Reading a minibinder interface on an MmcQ/YjbR protein

The surface this binder covers is a patch of loops and strands where exposed aromatic rings lie among lysines and arginines. It belongs to a putative DNA-binding protein of the MmcQ/YjbR family from Pseudomonadota. All structures and binding effects described here are computed, not measured.

Target sequence: MDLQQTQRFCAGLPGATVTEWGEPANLLAYFVGGKRFAHFKTSAPERWRFSFKVAPERFLELTDQPGIKPARWLGRYRWITVVDVCAMPDEELQSLIRWSYRAALATLSRARQREIAGTTTTPANQPARVKKRQVSPR

Starting binder, 77 residues: GKLTAEEYDERVDRRMGQRYDAAMAEVERILRERQRREPGFAPTEAEFREAFSNMMDDFLFAMRDAIFAELNAELAQ

Here is the predicted structure of the unmutated complex.
Amino acid sequence: MDLQQTQRFCAGLPGATVTEWGEPANLLAYFVGGKRFAHFKTSAPERWRFSFKVAPERFLELTDQPGIKPARWLGRYRWITVVDVCAMPDEELQSLIRWSYRAALATLSRARQREIAGTTTTPANQPARVKKRQVSPR
Amino acid sequence: GKLTAEEYDERVDRRMGQRYDAAMAEVERILRERQRREPGFAPTEAEFREAFSNMMDDFLFAMRDAIFAELNAELAQ
Repeated sequence: MDLQQTQRFCAGLPGATVTEWGEPANLLAYFVGGKRFAHFKTSAPERWRFSFKVAPERFLELTDQPGIKPARWLGRYRWITVVDVCAMPDEELQSLIRWSYRAALATLSRARQREIAGTTTTPANQPARVKKRQVSPR
Repeated sequence: GKLTAEEYDERVDRRMGQRYDAAMAEVERILRERQRREPGFAPTEAEFREAFSNMMDDFLFAMRDAIFAELNAELAQ
């Protein structure tokens, strides 16, 4: 996926919201139920590097690949950074993002998880709309 | 005091590292308190480790934001 396709994929996940911060964070971040599951860096020199959480068994083998490294600050908790989203096969990137999304979703109450899953069964032709607002990261 | 983005990020990393052990202790304390006070929260060891990892994500993002505020105030002086 290119950059725009990756952004649409993240924003199209059930109940996903997007928040953008300027300086000093310089992030475009994706949340489900208030839990972050992915973000892009929006400033040079790391602009459009993409980070998300991975399964424990995938961390070492993924970060051993060219263009994938432990995320700054969060690598100990299995966040990775993909330098160029275009370099990863589409199905692999989607699978990894879905894992991060599901891990974030799993931190919510079961009632909340069922409510969020219900939004994907609505017969609307468009993904859930994400409102833009300034949010303090948690 | 003008910093490059890379110098700024290195200062953030250093402060995150200095606070890391305290964050782990606090997250463990919060989760142990939940076990004691919430009858519905009875995790296995594996579930506890996963809850710990997930809470650490939130804690580290909050620490980063606090460190951003500190550094920005210092650089403005």

The target's loops present P24, A25, R72, W73, L74, R76, Y77 and R78, and its strands supply K35, R36, K53 and W79. The binder's first helix lies mainly against target R72 and W73, while its second runs across much of the remaining patch. Each design mutates the parent, meaning the best binder so far, and is compared with it.

1. Of the starting binder and its E50→K/D57→K variant, the better predicted binder is the starting one. Binder E50 forms a salt bridge with target R78, while D57 pairs with target K53 and hydrogen-bonds to W79. The variant has no reliable pose, plausibly because both lysines bring positive charge to positive partners.

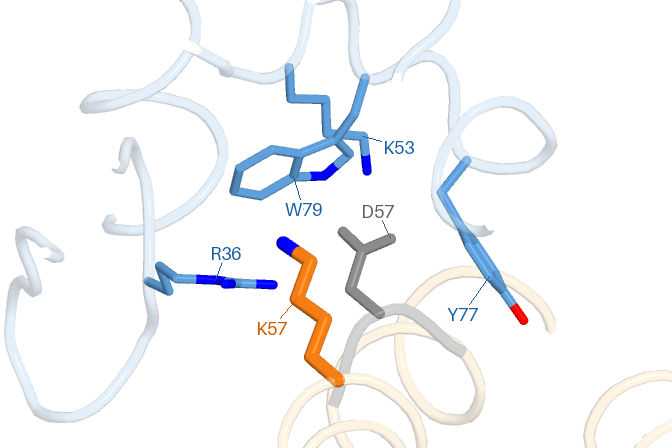
D57→K near target R36, K53, Y77 and W79, with the old side chain gray, the new one orange and target residues blue. These views use one predicted model apiece and draw its polar contacts as dashes; some don't hold up in repeat predictions, and the text doesn't count them.

2. With Y8→F/D57→K/D58→K, the predicted grip on the target loosens. In the parent, Y8 rests on target P24, and D57 and D58 pair with target K53 and K35. No convincing complex emerges. Reversing the two charges seems more disruptive than removing a hydroxyl from Y8, though the effects are not separated.

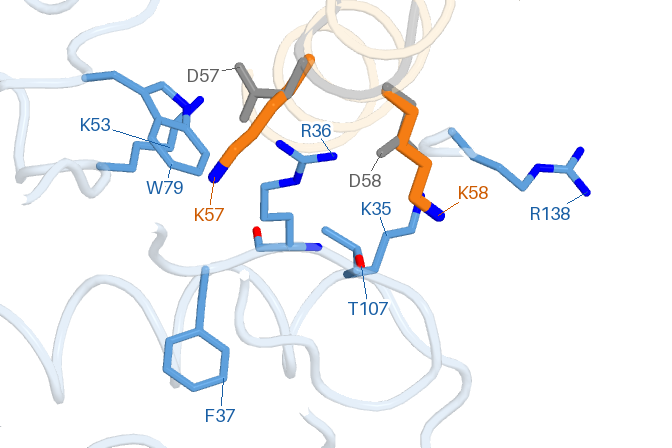
D57→K/D58→K overlaid on the parent's pose, near target K35, K53 and W79.

3. The M56→I/F61→D/R64→Y variant is predicted to perform worse than the parent, and its placement is uncertain. Binder M56 touches target Y77, R64 lies against target W73, and F61 nestles among target R36, H39, L74 and W79. Aspartate cannot replace that ring's nonpolar surface, a likely cost.

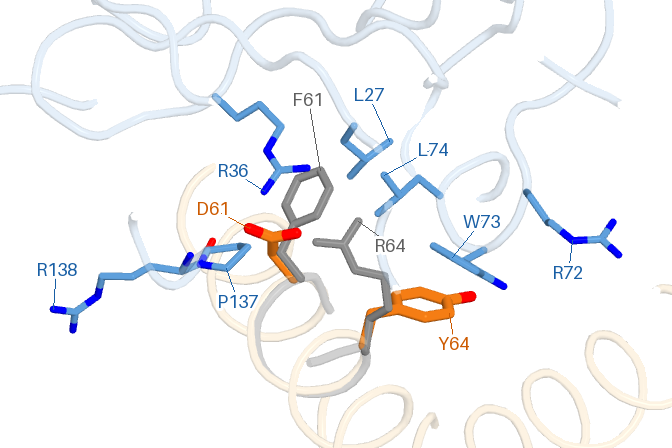
F61→D/R64→Y overlaid on the parent's pose, near target R36, W73 and L74.

4. For this binder, D13→N/E45→P/R64→Q is predicted to help binding greatly. N13 gives up the salt bridge to target R72 but still packs there and hydrogen-bonds to target W73. Q64 has no steady contact, whereas R64 touched target W73 but sat close to the like-charged R36; relief of that repulsion may contribute. Position 45 stays out of contact, and binder Y20 shifts its packing from target R76 and Y77 to W73. All three mutations carry forward in the new parent.

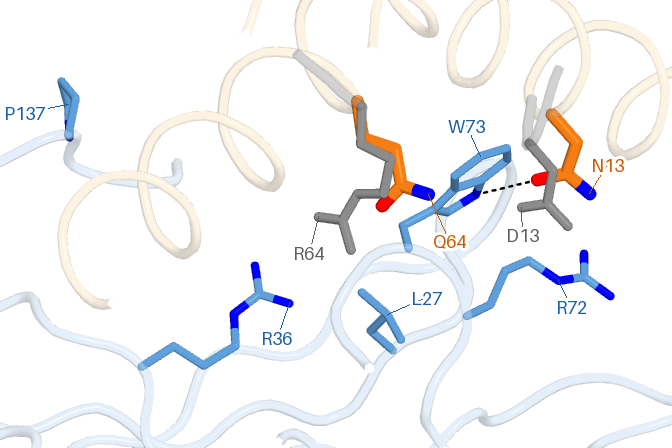
D13→N/R64→Q with target R36, R72 and W73.

5. Between the parent and Y8→V/N13→F/F61→E, the prediction favors the parent by a wide margin. The variant finds no dependable pose. Valine offers less surface to target P24, phenylalanine cannot make N13's hydrogen bond to target W73, and glutamate puts charge in the largely nonpolar site of F61. Any of these could matter.

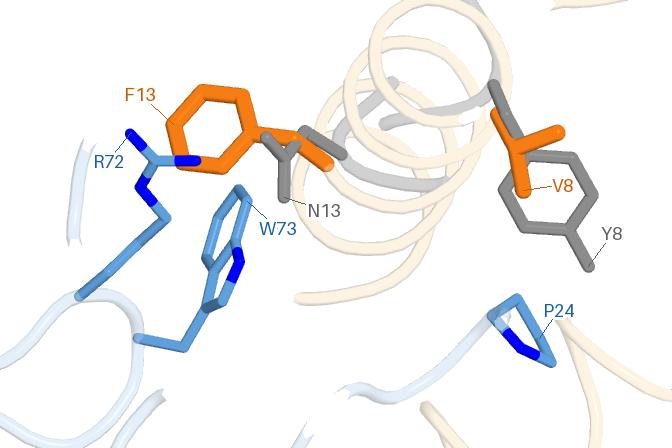
Y8→V/N13→F overlaid on the parent's pose, beside target P24, R72 and W73.

6. The modelled grip of D58→T/F61→Q/N72→V loosens sharply, leaving no well-defined complex. Binder N72 only grazes target P24, so the likelier costs are D58's salt bridge with target K35 and F61's packing. Glutamine is uncharged, but it still lacks a broad hydrophobic face.

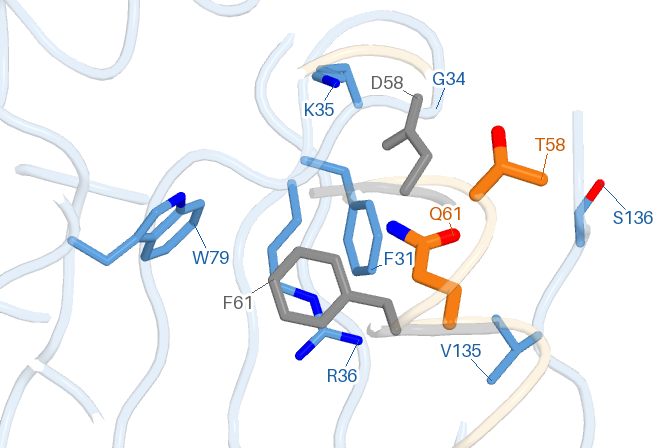
D58→T/F61→Q overlaid on the parent's pose, near target K35, R36 and W79.

7. Against the target, Y8→E/N13→D/Y20→W is expected to perform far worse than the parent, and no pose is trustworthy. D13 merely restores the starting residue, but E8 removes the ring on target P24. Binder Y20 packs against target W73 and hydrogen-bonds to its backbone, a geometry the bulkier tryptophan may not reproduce.

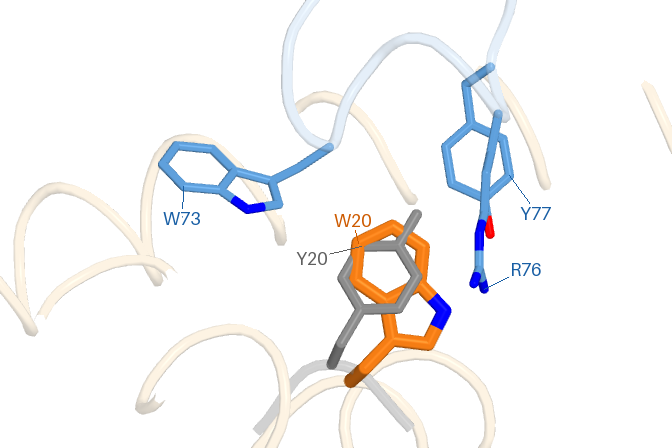
Y20→W beside target W73, R76 and Y77.

8. Together, F52→Y/D58→Y/L60→F are predicted to hinder binding severely. In the parent, F52 and L60 both meet target Y77, L60 also touches target L74, and D58 pairs with target K35. Larger side chains might crowd this snug region, but without a reliable pose that remains a guess.

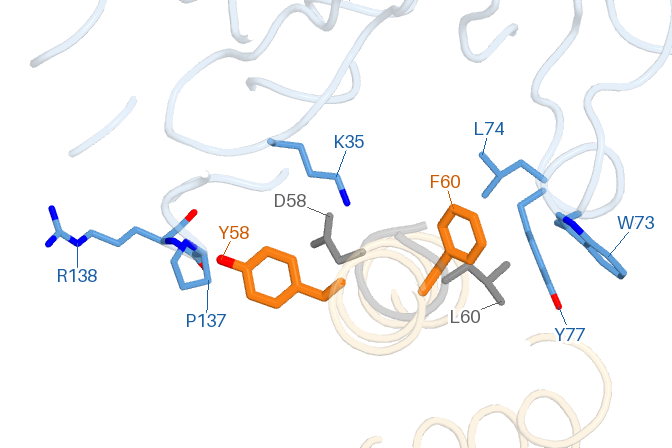
D58→Y/L60→F overlaid on the parent's pose, near target K35, L74 and Y77.

9. Of the parent and E50→R/D58→H/F61→L, the parent is by far the better predicted binder. The variant does not settle convincingly on the target. It removes the acids paired with target R78 and K35, and although leucine keeps position 61 hydrophobic, it may fill the space beside target W79 less fully.

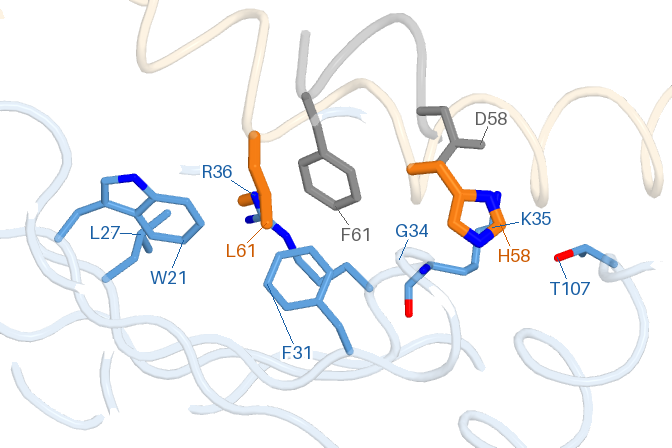
D58→H/F61→L overlaid on the parent's pose, near target K35 and R36.

10. With R49→E/E50→A, the predicted grip loosens greatly and the pose becomes uncertain. Binder R49 has no steady target contact, which points to the loss of E50's salt bridge with target R78. An acid placed one position earlier apparently does not compensate, though R49→E could have its own cost.

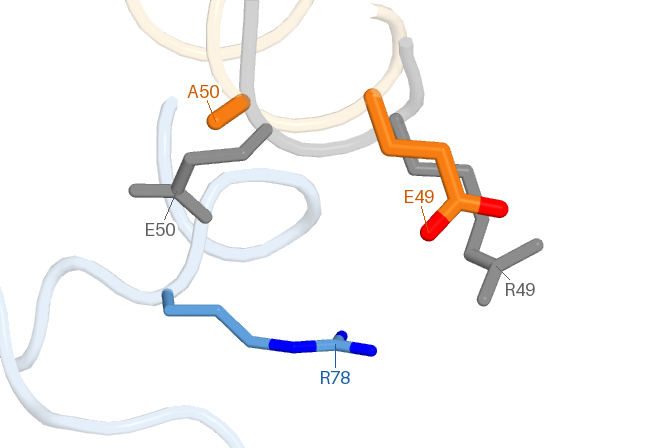
R49→E/E50→A beside target R78.

11. The D57→W/D58→Y/F68→L variant is predicted to perform on par with the parent, but in a different pose. W57 trades the salt bridge with target K53 for packing among target R36, H39, L74 and W79, the site F61 occupies in the parent. Y58 moves from target K35 to W21, P24 and A25, while L68 leaves target P24 and A25 for E46. The tie therefore says little about tolerance within the original pose. The parent stays.

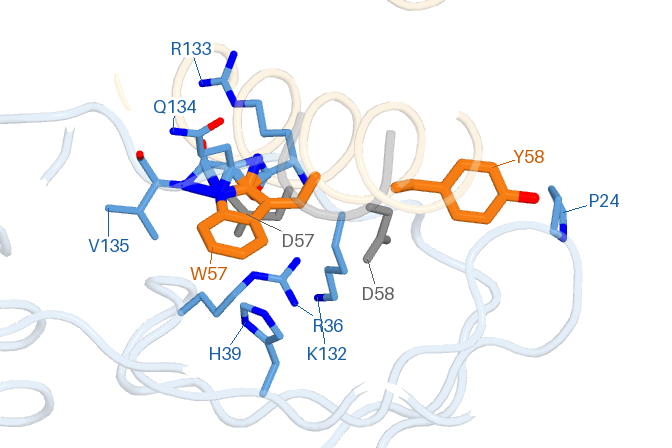
D57→W/D58→Y, with the old binder laid onto the new pose, near target P24, R36 and H39.

12. For this binder, M16→F/D58→E/F68→I is expected to hinder binding badly, with no credible pose. The parent's M16 lies against target W73, D58 pairs with target K35, and F68 covers target P24 and A25. Glutamate preserves the charge, so the two changes in hydrophobic shape look more suspect.

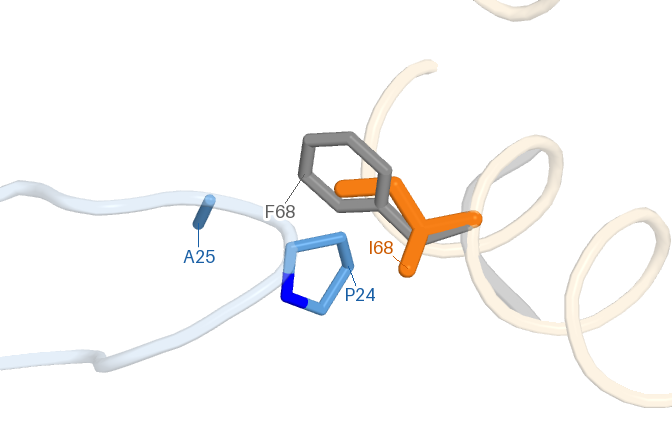
F68→I overlaid on the parent's pose, beside target P24 and A25.

13. Between the parent and G17→A/F52→K/F68→S, the better predicted binder is the parent. A17 packs on target W73, which glycine hardly reached. However, K52 loses the contact with target Y77, and S68 leaves target P24 and A25, only brushing V135 and S136. One added methyl probably cannot repay the loss of both rings.

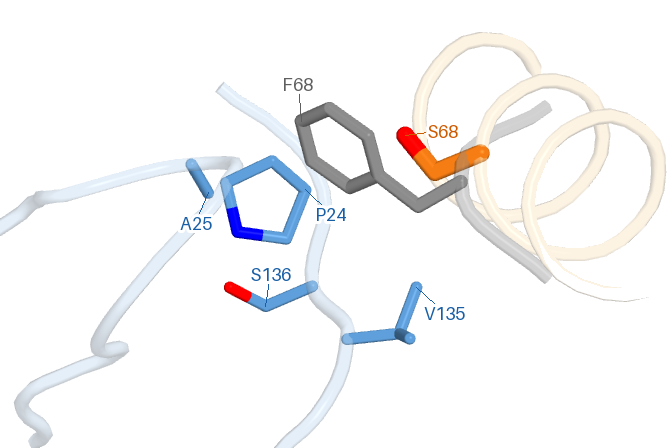
F68→S with target P24, A25, V135 and S136.

14. The predicted grip of D21→G/M24→E/D65→S tightens. Binder M24 simply packed against target R76, whereas E24 forms a salt bridge with it and a hydrogen bond to target Y77. Positions 21 and 65 have no steady contact before or after, so E24 is the likeliest contributor, although it is not tested alone. This design becomes the parent.

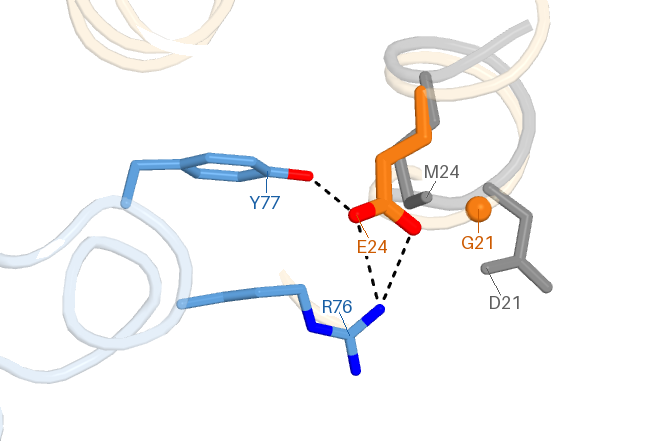
D21→G/M24→E with target R76 and Y77.

15. Against the target, E10→R/D58→E is predicted to perform better than the parent. Position 10 remains out of contact, and E58 only skims target K35 and R36, giving up D58's salt bridge. Binder Y20 gains packing on target Y77, while F61 loses target H39. These contacts do not readily explain the gain, but they suggest that the K35 bridge is dispensable. Both mutations carry forward.

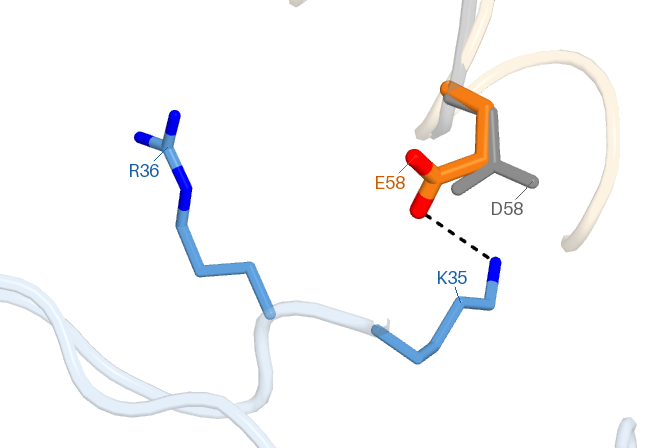
D58→E beside target K35 and R36.

16. Together, E24→R/F52→Y/F68→L are predicted to hinder binding strongly, and the complex is poorly defined. Arginine replaces the acid paired with target R76, inviting repulsion. Y52 adds a hydroxyl near target Y77, and L68 removes the ring on target P24 and A25, so charge may be only part of the cause.

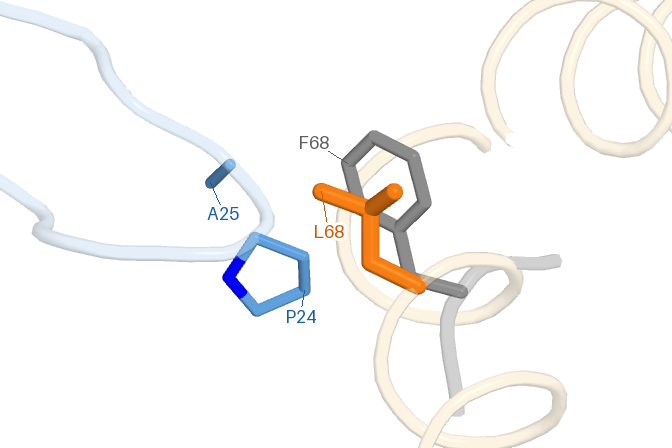
F68→L beside target P24 and A25.

17. Of the parent and G17→L/M56→I/L60→Y, the parent is much the better predicted binder. I56 still meets target Y77, and Y60 still meets target L74 and Y77. L17 loses glycine's faint touch on target W73, and binder Y20 loses its hydrogen bond to that residue's backbone. The new side chains may disturb the fit even where contacts persist.

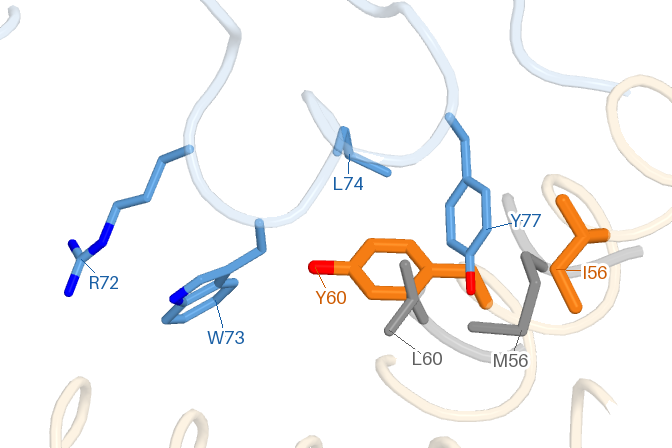
M56→I/L60→Y near target W73, L74 and Y77.

18. With Y20→I/N54→D/E58→H, the modelled grip loosens drastically and no firm pose remains. Binder N54 rests on target T107, and E58 only skims target K35 and R36. The most evident loss is Y20: isoleucine can reproduce neither its bond to the target W73 backbone nor its flat packing among W73, R76 and Y77.

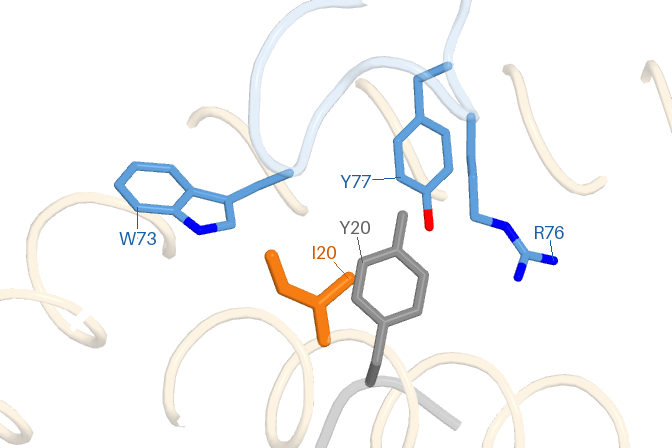
Y20→I beside target W73, R76 and Y77.

The best binder overall is design 15, predicted to bind far better than the start and with a confidently modelled interface. It carries E10→R/D13→N/D21→G/M24→E/E45→P/D58→E/R64→Q/D65→S.

Final sequence: GKLTAEEYDRRVNRRMGQRYGAAEAEVERILRERQRREPGFAPTPAEFREAFSNMMDEFLFAMQSAIFAELNAELAQ

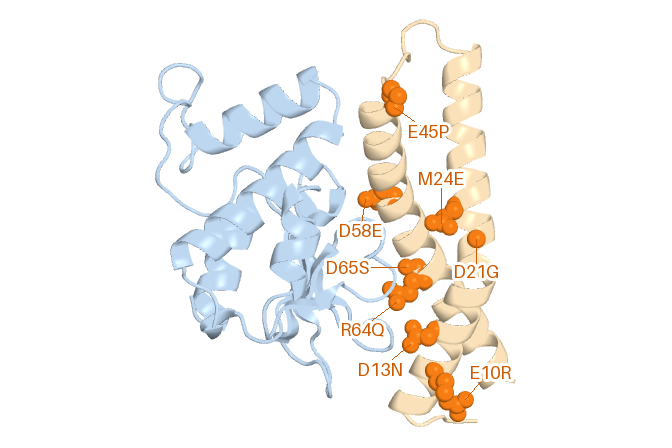
The whole final complex, with the target pale blue, the binder pale orange and side chains that differ from the start as orange spheres.

Because mutations come in groups, the preferences at single positions are inferences. The predictions favor a hydrophobic center, with binder F52, M56 and L60 around target Y77, F61 against target L74 and W79, and M16 on target W73. Binder Y8 and F68 supply rings over target P24, while N13 and Y20 add hydrogen bonds to target W73.

Around this center, they favor acids facing specific positive residues: binder D9 with target R72, E24 with R76, E50 with R78 and D57 with K53. Acids are not needed everywhere, since the best design has a neutral residue at binder position 13 and no salt bridge from 58. It also has neutral Q64 in place of the arginine that approached target R36. In this pose, the predictions argue against positive charges at binder positions 24, 50 and 57, bulkier residues at 60, and replacing the rings at 8, 20, 52, 61 and 68.